# KmtR antibody mutants: interface notes

Target, the HTH-type transcriptional regulator KmtR from unclassified Streptomyces: MFALLADSTRLHLLWLLAQEEADVGTLSELCAASRTGVSQHLAKLRLAGLVDTRREGRHVVYRLTDGHLRRLVIEALSHADHRVTGAAAHD

Starting antibody Fv, numbered straight along each chain, with H: for heavy, L: for light and no prefix for target residues: VH: EVQLVQSGAEVKKPGASVKVSCKASGFIYDSEPTHWVRQRPGQGLEWIGWIIMEDGKTMFDPKFQGKARITVDASISTAYLELSRLRSDDTAVYYCSRKNARYWGQGTLVTVSS VL: AVVMTQTPLSLPVTLGQPASISCKSSQSIEKPFGTIILNWFQQRPGQSPKRLIYLVSARDSGVPDRFSGSGSGTDFTLKISRVEAEDLGVYYCWQFFGGQGTFGQGTKLEIK

Predicted starting complex, target first:
Amino acid sequence: MFALLADSTRLHLLWLLAQEEADVGTLSELCAASRTGVSQHLAKLRLAGLVDTRREGRHVVYRLTDGHLRRLVIEALSHADHRVTGAAAHD
Amino acid sequence: EVQLVQSGAEVKKPGASVKVSCKASGFIYDSEPTHWVRQRPGQGLEWIGWIIMEDGKTMFDPKFQGKARITVDASISTAYLELSRLRSDDTAVYYCSRKNARYWGQGTLVTVSS
Amino acid sequence: AVVMTQTPLSLPVTLGQPASISCKSSQSIEKPFGTIILNWFQQRPGQSPKRLIYLVSARDSGVPDRFSGSGSGTDFTLKISRVEAEDLGVYYCWQFFGGQGTFGQGTKLEIK
């Protein structure tokens, strides 16, 4: 788990997915990263059981696998931002 | 697909209380907020507050502090908004919403008249 | 608390022409990675609000691509490239920061 969280793009993706489920195209735009790079990171997260998918039309939508992971991601990343301590866990 | 179904319209007299329900179905995280939003006739949207289903924690816009109470029954995936000491200017449609306001209930009209 | 100032409050348009709506926050609402919870909603008469845009610029499923959101810092914009009759209604921005949500005042999009 920690090795997967050491990559800043993968952390950014987890943070975005904690806010909203999204497809590769949306995540690529939000991260300002290539679709290929984002897709490779998402594949690693999926293999680790941190994200799962569903089909929505012709798009594959990614989400965090459960609410405990969502809370962990929000708590871990919001702790570095003292302006939103506590409240960010519920964003 | 997430659906939010709210309780029906209410007619109340000034001074009474009202309790509006919002039942969620579909995939939801108990750790994300259920929001309540007010819209008075001909006016804009006003955020009231939220509740977290998992732990019952709430937060309110200061102008609703003490006026509104938000509760949950997690066993039936239902959130409640209770408004006390109703006045005629509490007449409004009350909405619940979830998933960062992606999903909205159909709204509940509360009419306060003498 | 964060105040969202939405302009204009009334926006008369000609069908087929572009429209642009502005929201300004009274302070920074940035989260880690520069993430901003800033959404745009459309509300038609007698209906619940419908989310169009989330996270400043991401379009919800089923929302036409003539709708686009943008912004940075405290300034945010919703654009409609070519207004259609079904776009008439009231538009709201909404932010969520520090556990508090705030709507803009709304912009009524109506035929000139």

Every structure here is a computer model, and each effect was judged by comparing the interface scores that a structure prediction model gave before and after a change; nothing was measured.

## The light chain on the target's helices

The first mutant combined L:F33Y in CDR-L1 with L:F97V in CDR-L3. The predicted binding call for the pair was a loss, so the starting antibody remained the working design. L:F33 lay against L11, H12, W15 and L77, a largely greasy patch on the target's helices, and L:Y33 kept all four neighbors. L:F97 had no lasting contact, and L:V97 only grazed D91. The ring at L:33 gained a polar hydroxyl, which may suit such a patch less well, but the contacts themselves do not explain the loss, and the two mutations were not separated.

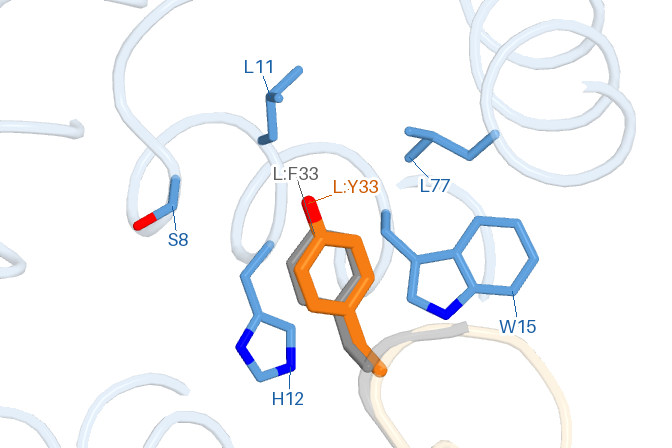
L:F33Y in CDR-L1 with target residues S8, L11, H12, W15 and L77; the old side chain is gray, the new one orange and the target blue. Throughout, dashed lines are the polar contacts of just the one model drawn; the text follows the consensus of the predictions, so the two can differ.

The next mutant carried H:W50H in CDR-H2 and L:L55S in CDR-L2. Its outcome was a complex predicted to be less stable, and it was dropped. H:W50 had stacked against H90, and H:H50 lost that contact. L:L55 had covered E20 and L30, while L:S55 just brushed L30. A new hydrogen bond from H:S31 to R70 did not make up the difference. The likely reason is lost nonpolar surface, since both replacements are smaller and more polar, though the shares of the two mutations are unknown.

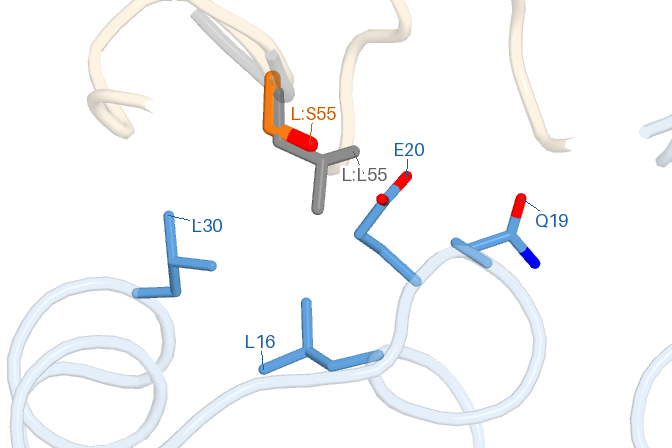
L:L55S in CDR-L2 with target residues L16, Q19, E20 and L30.

Another mutant paired H:I28F in CDR-H1 with L:K31G in CDR-L1. Relative to the working design, it was predicted to strengthen the association with KmtR, and both mutations were carried forward. On paper the contacts got poorer. L:K31 had leaned on W15 and formed a salt bridge with D91; L:G31 merely came near D81. H:28 had no lasting contact as either I or F. Elsewhere, the salt bridge from H:K99 to E21 and the contact of L:F96 with D91 disappeared. The listed contacts therefore do not explain the gain, and it cannot be assigned to either mutation.

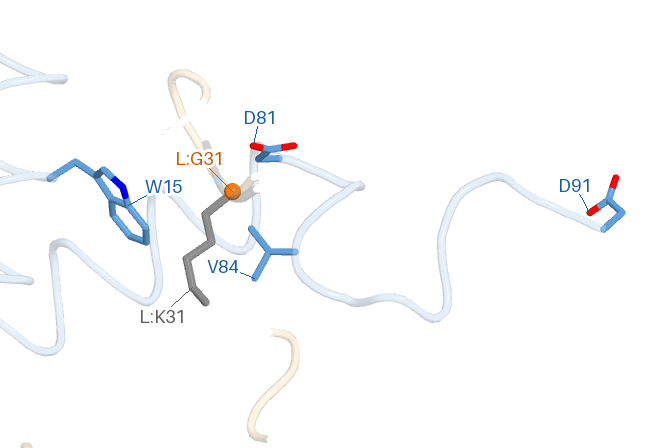
L:K31G in CDR-L1 with target residues W15, D81, V84 and D91.

## CDR-H3 and CDR-H1 around E21, G67 and R70

H:E32D in CDR-H1 was tried together with H:R102K in CDR-H3. On the matter of this pair, predicted binding was essentially unaffected, and the working design stood. H:D32 kept the acid and the same light touch on R70. The larger change was at H:102, where R had bridged the acids E21 and E56 while sitting uncomfortably close to the like-charged R54. H:K102 reached none of them. H:S31 also lost its hydrogen bond to the backbone of G67. Meanwhile H:K99 formed a salt bridge with E21, which may have offset part of the loss by putting another positive charge beside that acid.

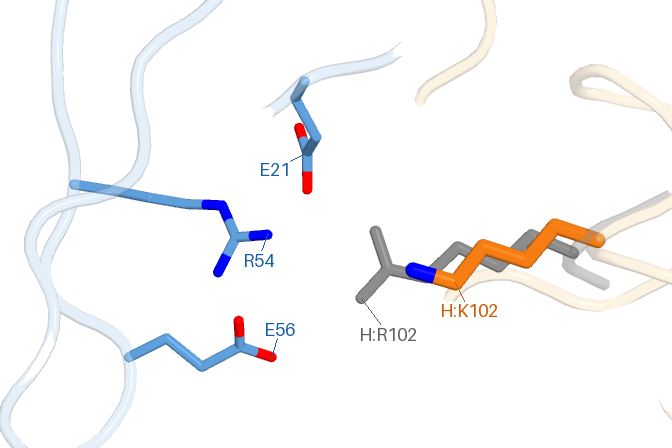
H:R102K in CDR-H3 with target residues E21, R54 and E56.

A further mutant held H:S31T in CDR-H1 and L:F33M in CDR-L1. Once scored, it was predicted to be detrimental, and it was not kept. H:T31 preserved the side-chain hydrogen bond to the backbone of G67 and the bond from its own backbone to R70, and it added contact with G67 and R71. L:M33 still met H12 and W15 but lost L11 and L77. The whole binder also settled in a shifted position, with L:F96 now against G86 and A87. Losing the aromatic ring at L:33 may have loosened the fit on the helices, but the shift and the paired mutation leave that uncertain.

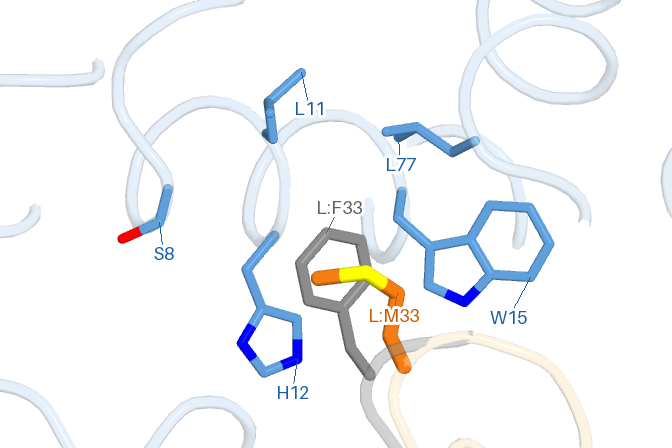
L:F33M in CDR-L1 with target residues S8, L11, H12, W15 and L77.

H:S31N was then tested alone. With it, the predicted hold of the binder on the target tightened, and N31 joined the working design. S31 had used its side chain to bond to the backbone of G67 and its backbone to bond to R70, at the start of a target helix. N31 kept both and added a side-chain hydrogen bond to R70. L:P32 also gained contact with L77. Because this was a single mutation, the gain belongs to it, and the likely reason is that the larger, polar amide could engage more of this site than the short serine hydroxyl.

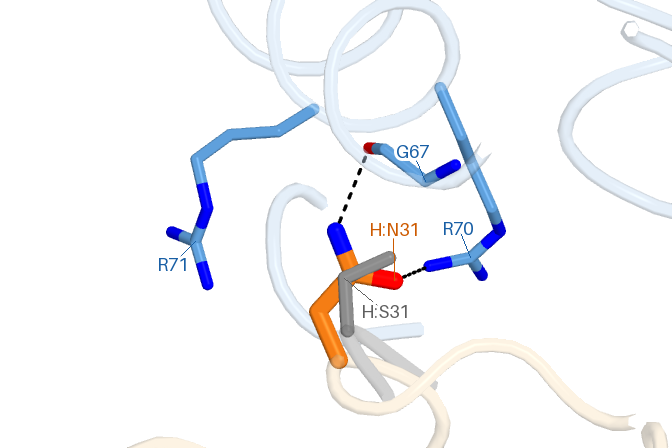
H:S31N in CDR-H1 with target residues G67, R70 and R71.

The mutant that followed joined H:K99Q in CDR-H3 to L:G101S in CDR-L3. The predicted binding call was a gain, and both mutations entered the working design. H:K99 had by then no salt bridge and only skimmed E20; H:Q99 skimmed E20 and E21, trading a positive charge for a neutral polar group. L:101 stayed clear of the target as either G or S. Such small differences do not account for the improvement, and nothing here shows which mutation brought it.

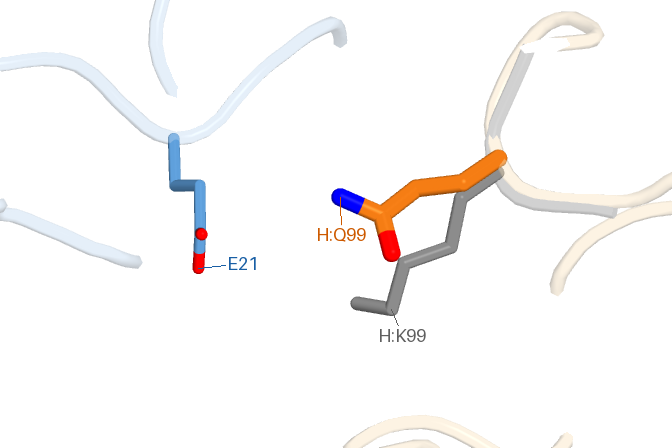
H:K99Q in CDR-H3 with target residue E21.

## H:Y29 and the turn from L64 to R70

H:Y29Q in CDR-H1 came with L:P32V in CDR-L1. The outcome was a complex predicted to be strongly destabilized, and the pair was rejected. H:Y29 had made a side-chain hydrogen bond to the backbone of L64 and spread over D66, G67 and R70. H:Q29 only skimmed L64 and R70, and neighboring H:F28 lost its contacts with R63 and T65. L:V32, by contrast, kept W15, L77 and D81, touched V84 and gained backbone hydrogen bonds to W15 and D81. The collapse of contact around H:29 is the likelier cause, as glutamine has no aromatic ring to cover that surface, but this mutant could not prove it.

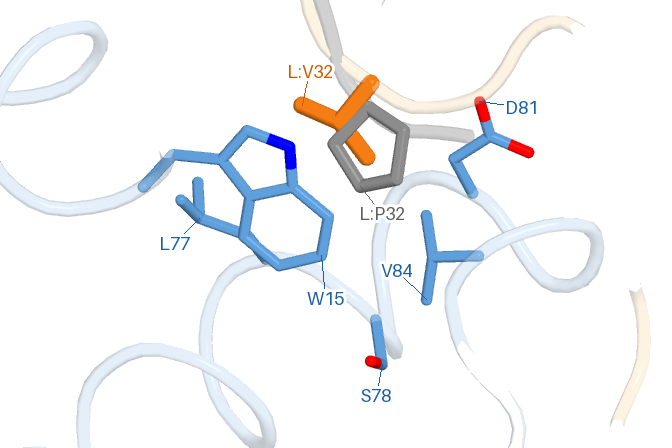
L:P32V in CDR-L1 with target residues W15, L77, S78, D81 and V84.

H:Y29F changed the same heavy-chain position by itself. Relative to the working design, it was predicted to weaken the association greatly, and Y29 stayed. H:F29 kept its ring against D66, G67 and R70 and even touched L64. What it lost was the hydroxyl, and with it the hydrogen bond to the backbone of L64. The salt bridge between H:R102 and E56 also vanished. The simplest inference is that the tyrosine's polar end matters here as well as its ring.

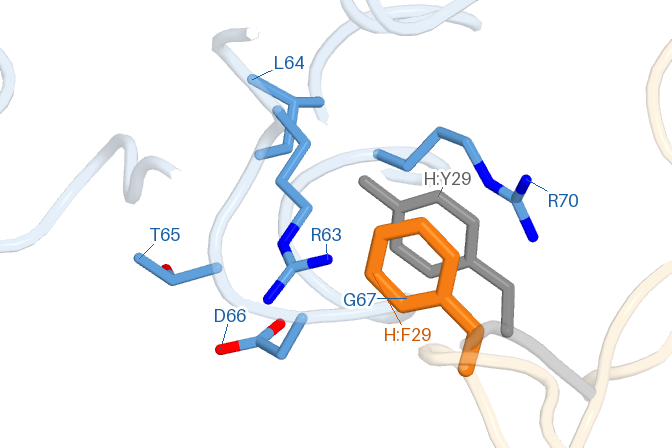
H:Y29F in CDR-H1 with target residues R63, L64, T65, D66, G67 and R70.

## H:57 near D91 and R71

H:K57R in CDR-H2 was combined with L:Q100L in CDR-L3. On this pair, predicted binding was essentially unaffected, so neither mutation was adopted. H:K57 had only brushed D91 in the target's C-terminal loop, and H:R57 made no lasting contact. L:100 did not reach KmtR as either Q or L. With so little contact to lose, a level result is unsurprising.

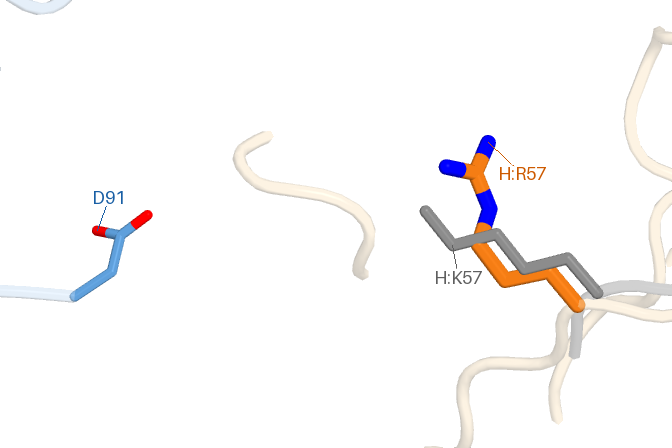
H:K57R in CDR-H2, from the mutant that also held L:Q100L, with target residue D91.

H:K57R was also scored alone; the verdict was that it was predicted to be inconsequential, and K57 was retained. This time R57 left D91 and came close to R71. Both are positively charged, so the approach should be mildly unfavorable if anything, yet no clear penalty appeared.

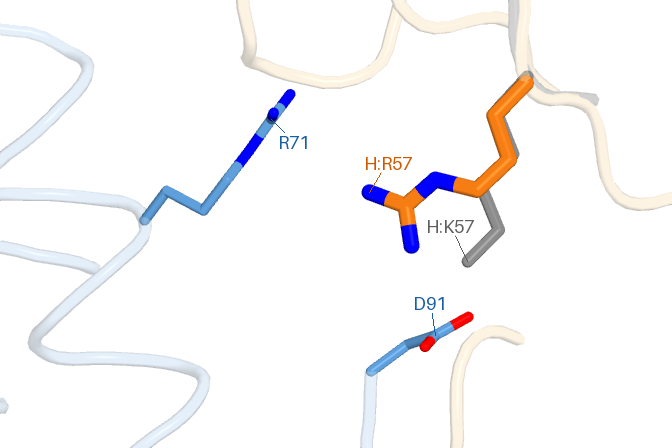
H:K57R in CDR-H2, tested alone, with target residues R71 and D91.

## Light-chain loops by T26, L30 and H90

L:G31N in CDR-L1 and L:A58L in CDR-L2 were introduced together. With them, the predicted hold on the target loosened greatly, and both were discarded. Locally, the new side chains gained contact: L:N31 lay on W15, and L:L58 covered T26 and L30, which L:A58 had only grazed. L:I37 reached Q19 as well. Across the interface, however, H:R102 lost its salt bridges with E21 and E56. One possible reason is that the added bulk in the light chain disturbed the heavy chain's fit, but the mutant does not show which mutation was responsible.

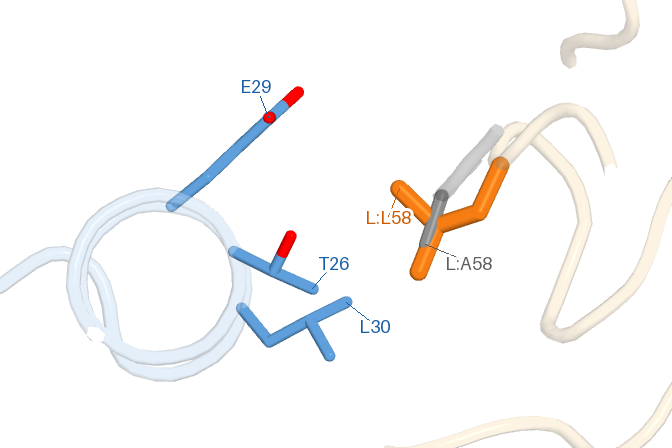
L:A58L in CDR-L2 with target residues T26, E29 and L30.

L:G98D in CDR-L3 was a single mutation. The predicted binding call was no change, and G98 stayed. Glycine had no lasting contact, and D98 just grazed H90 near the target's C-terminus. An acid beside a histidine can be favorable, but this touch was probably too slight to count.

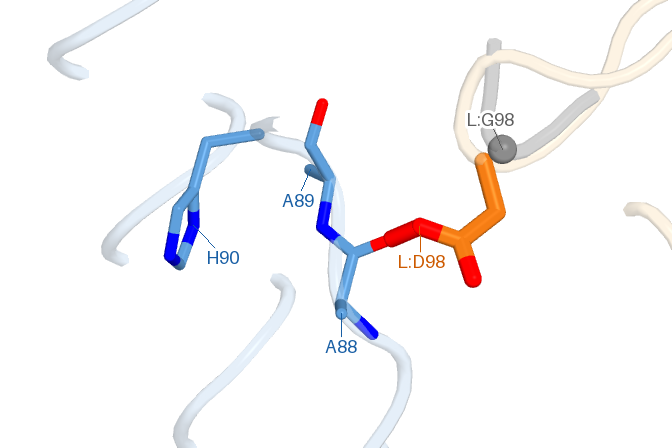
L:G98D in CDR-L3 with target residues A88, A89 and H90.

## CDR-H1 and CDR-H3 alongside the light chain

H:F28W in CDR-H1 was paired with L:F33Y in CDR-L1. The outcome was a complex predicted to be about as stable as before, and the working design was unchanged. H:F28 by now rested on R63 and T65; H:W28 kept both, reached D52 and added a side-chain hydrogen bond to the backbone of L64. L:Y33 held the same four neighbors as F33, and H:N100 gained contact with E20. The extra contacts brought no visible benefit, and the model does not show whether one mutation offset the other.

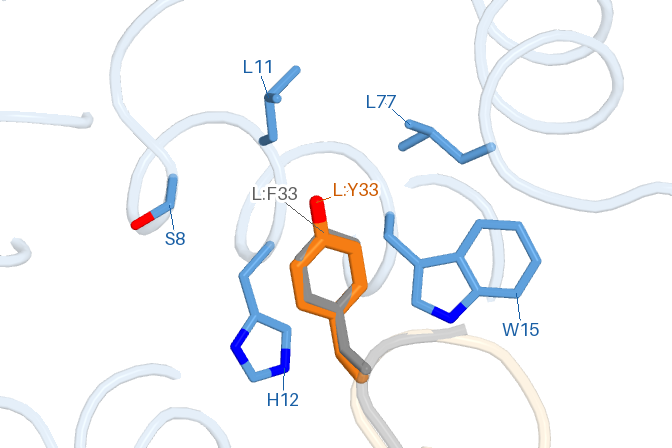
L:F33Y in CDR-L1, from the mutant that also held H:F28W, with target residues S8, L11, H12, W15 and L77.

H:E32Q in CDR-H1 was joined by L:A58V in CDR-L2. Relative to the working design, the pair was not predicted to alter the association appreciably, and it was set aside. H:Q32 lay more fully on R70 than E32 had, but gave up a negative charge beside that arginine. L:V58 settled on T26 and L30, while L:L55 lost its contact with E20. These gains and losses may roughly have cancelled.

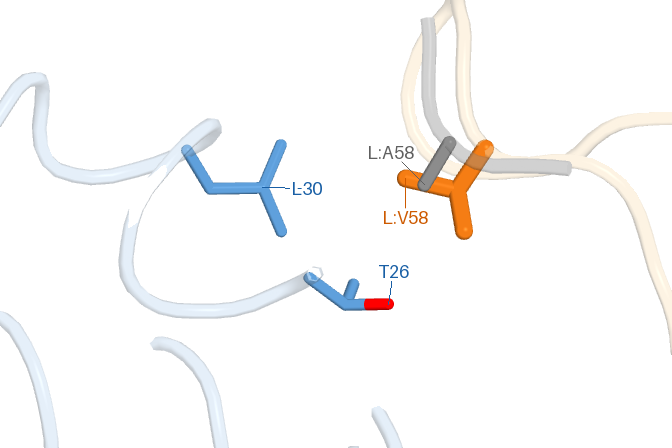
L:A58V in CDR-L2 with target residues T26 and L30.

H:N100T in CDR-H3 was tested with L:P32W in CDR-L1. On this pair, predicted binding suffered, and neither mutation was kept. H:N100 had bonded through its side chain to E20 and to the backbone of Q19; H:T100 kept only the bond to E20. L:W32 stayed on W15 and L77 and gained a backbone hydrogen bond to W15, but lost D81. The missing bond to Q19 is a plausible reason, since threonine lacks asparagine's amide, though the bulky tryptophan may have contributed.

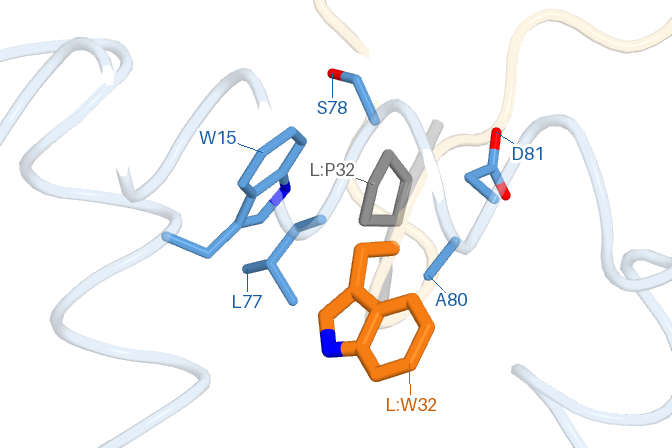
L:P32W in CDR-L1 with target residues W15, L77, S78, A80 and D81.

## The assembled interface

The overall best was the working design containing H:I28F, H:S31N, H:K99Q, L:K31G and L:G101S. It was predicted to bind far better than the starting antibody, with a confidently modelled interface.

Overall best design: VH: EVQLVQSGAEVKKPGASVKVSCKASGFFYDNEPTHWVRQRPGQGLEWIGWIIMEDGKTMFDPKFQGKARITVDASISTAYLELSRLRSDDTAVYYCSRQNARYWGQGTLVTVSS VL: AVVMTQTPLSLPVTLGQPASISCKSSQSIEGPFGTIILNWFQQRPGQSPKRLIYLVSARDSGVPDRFSGSGSGTDFTLKISRVEAEDLGVYYCWQFFGGQSTFGQGTKLEIK

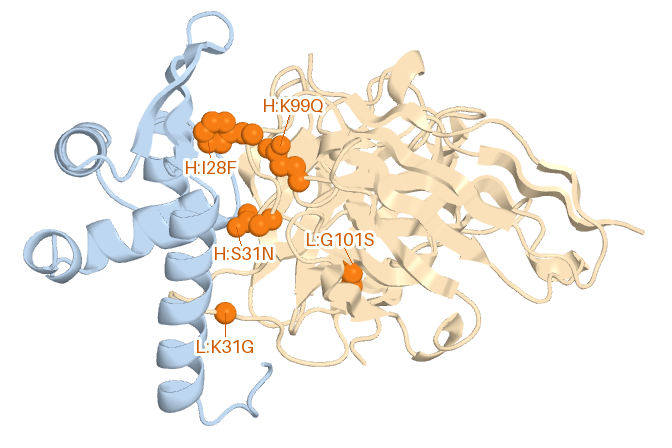
The whole final complex, with the target pale blue, the binder pale orange and the side chains that differ from the start shown as orange spheres.

## What KmtR wants from a binder

The predictions favor a tyrosine at H:29 above all. Its ring covers D66, G67 and R70 while its hydroxyl bonds to the backbone of L64, and removing that hydroxyl alone was predicted to be very costly. Beside it, H:31 favors asparagine, which bonds to the backbone of G67; its extra side-chain bond to R70 did not persist in the final model. An aromatic residue at H:28 can rest on R63 and T65, but tryptophan, tested in a pair, showed no advantage over phenylalanine.

On the helices, L:33 favors an aromatic side chain against L11, H12, W15 and L77. Phenylalanine was never bettered, though every alternative came with a second mutation. L:P32 and L:L55 add nonpolar cover, and changes at both were predicted to do worse, again only in pairs. Glycine at L:31 arrived with a gain, but its own share is unknown.

Charges should oppose the target's. H:E54 and H:D55 pair with R71, L:R51 pairs with E20, and H:R102 pairs with E21 and E56, although lysine at H:102 came out level in a pair. H:N100 suits E20 and the backbone of Q19. What to avoid is losing the hydroxyl at H:29 and, more tentatively, trading nonpolar cover for small polar groups or adding bulk at L:31 and L:58 together. A new contact alone is no promise of better predicted binding.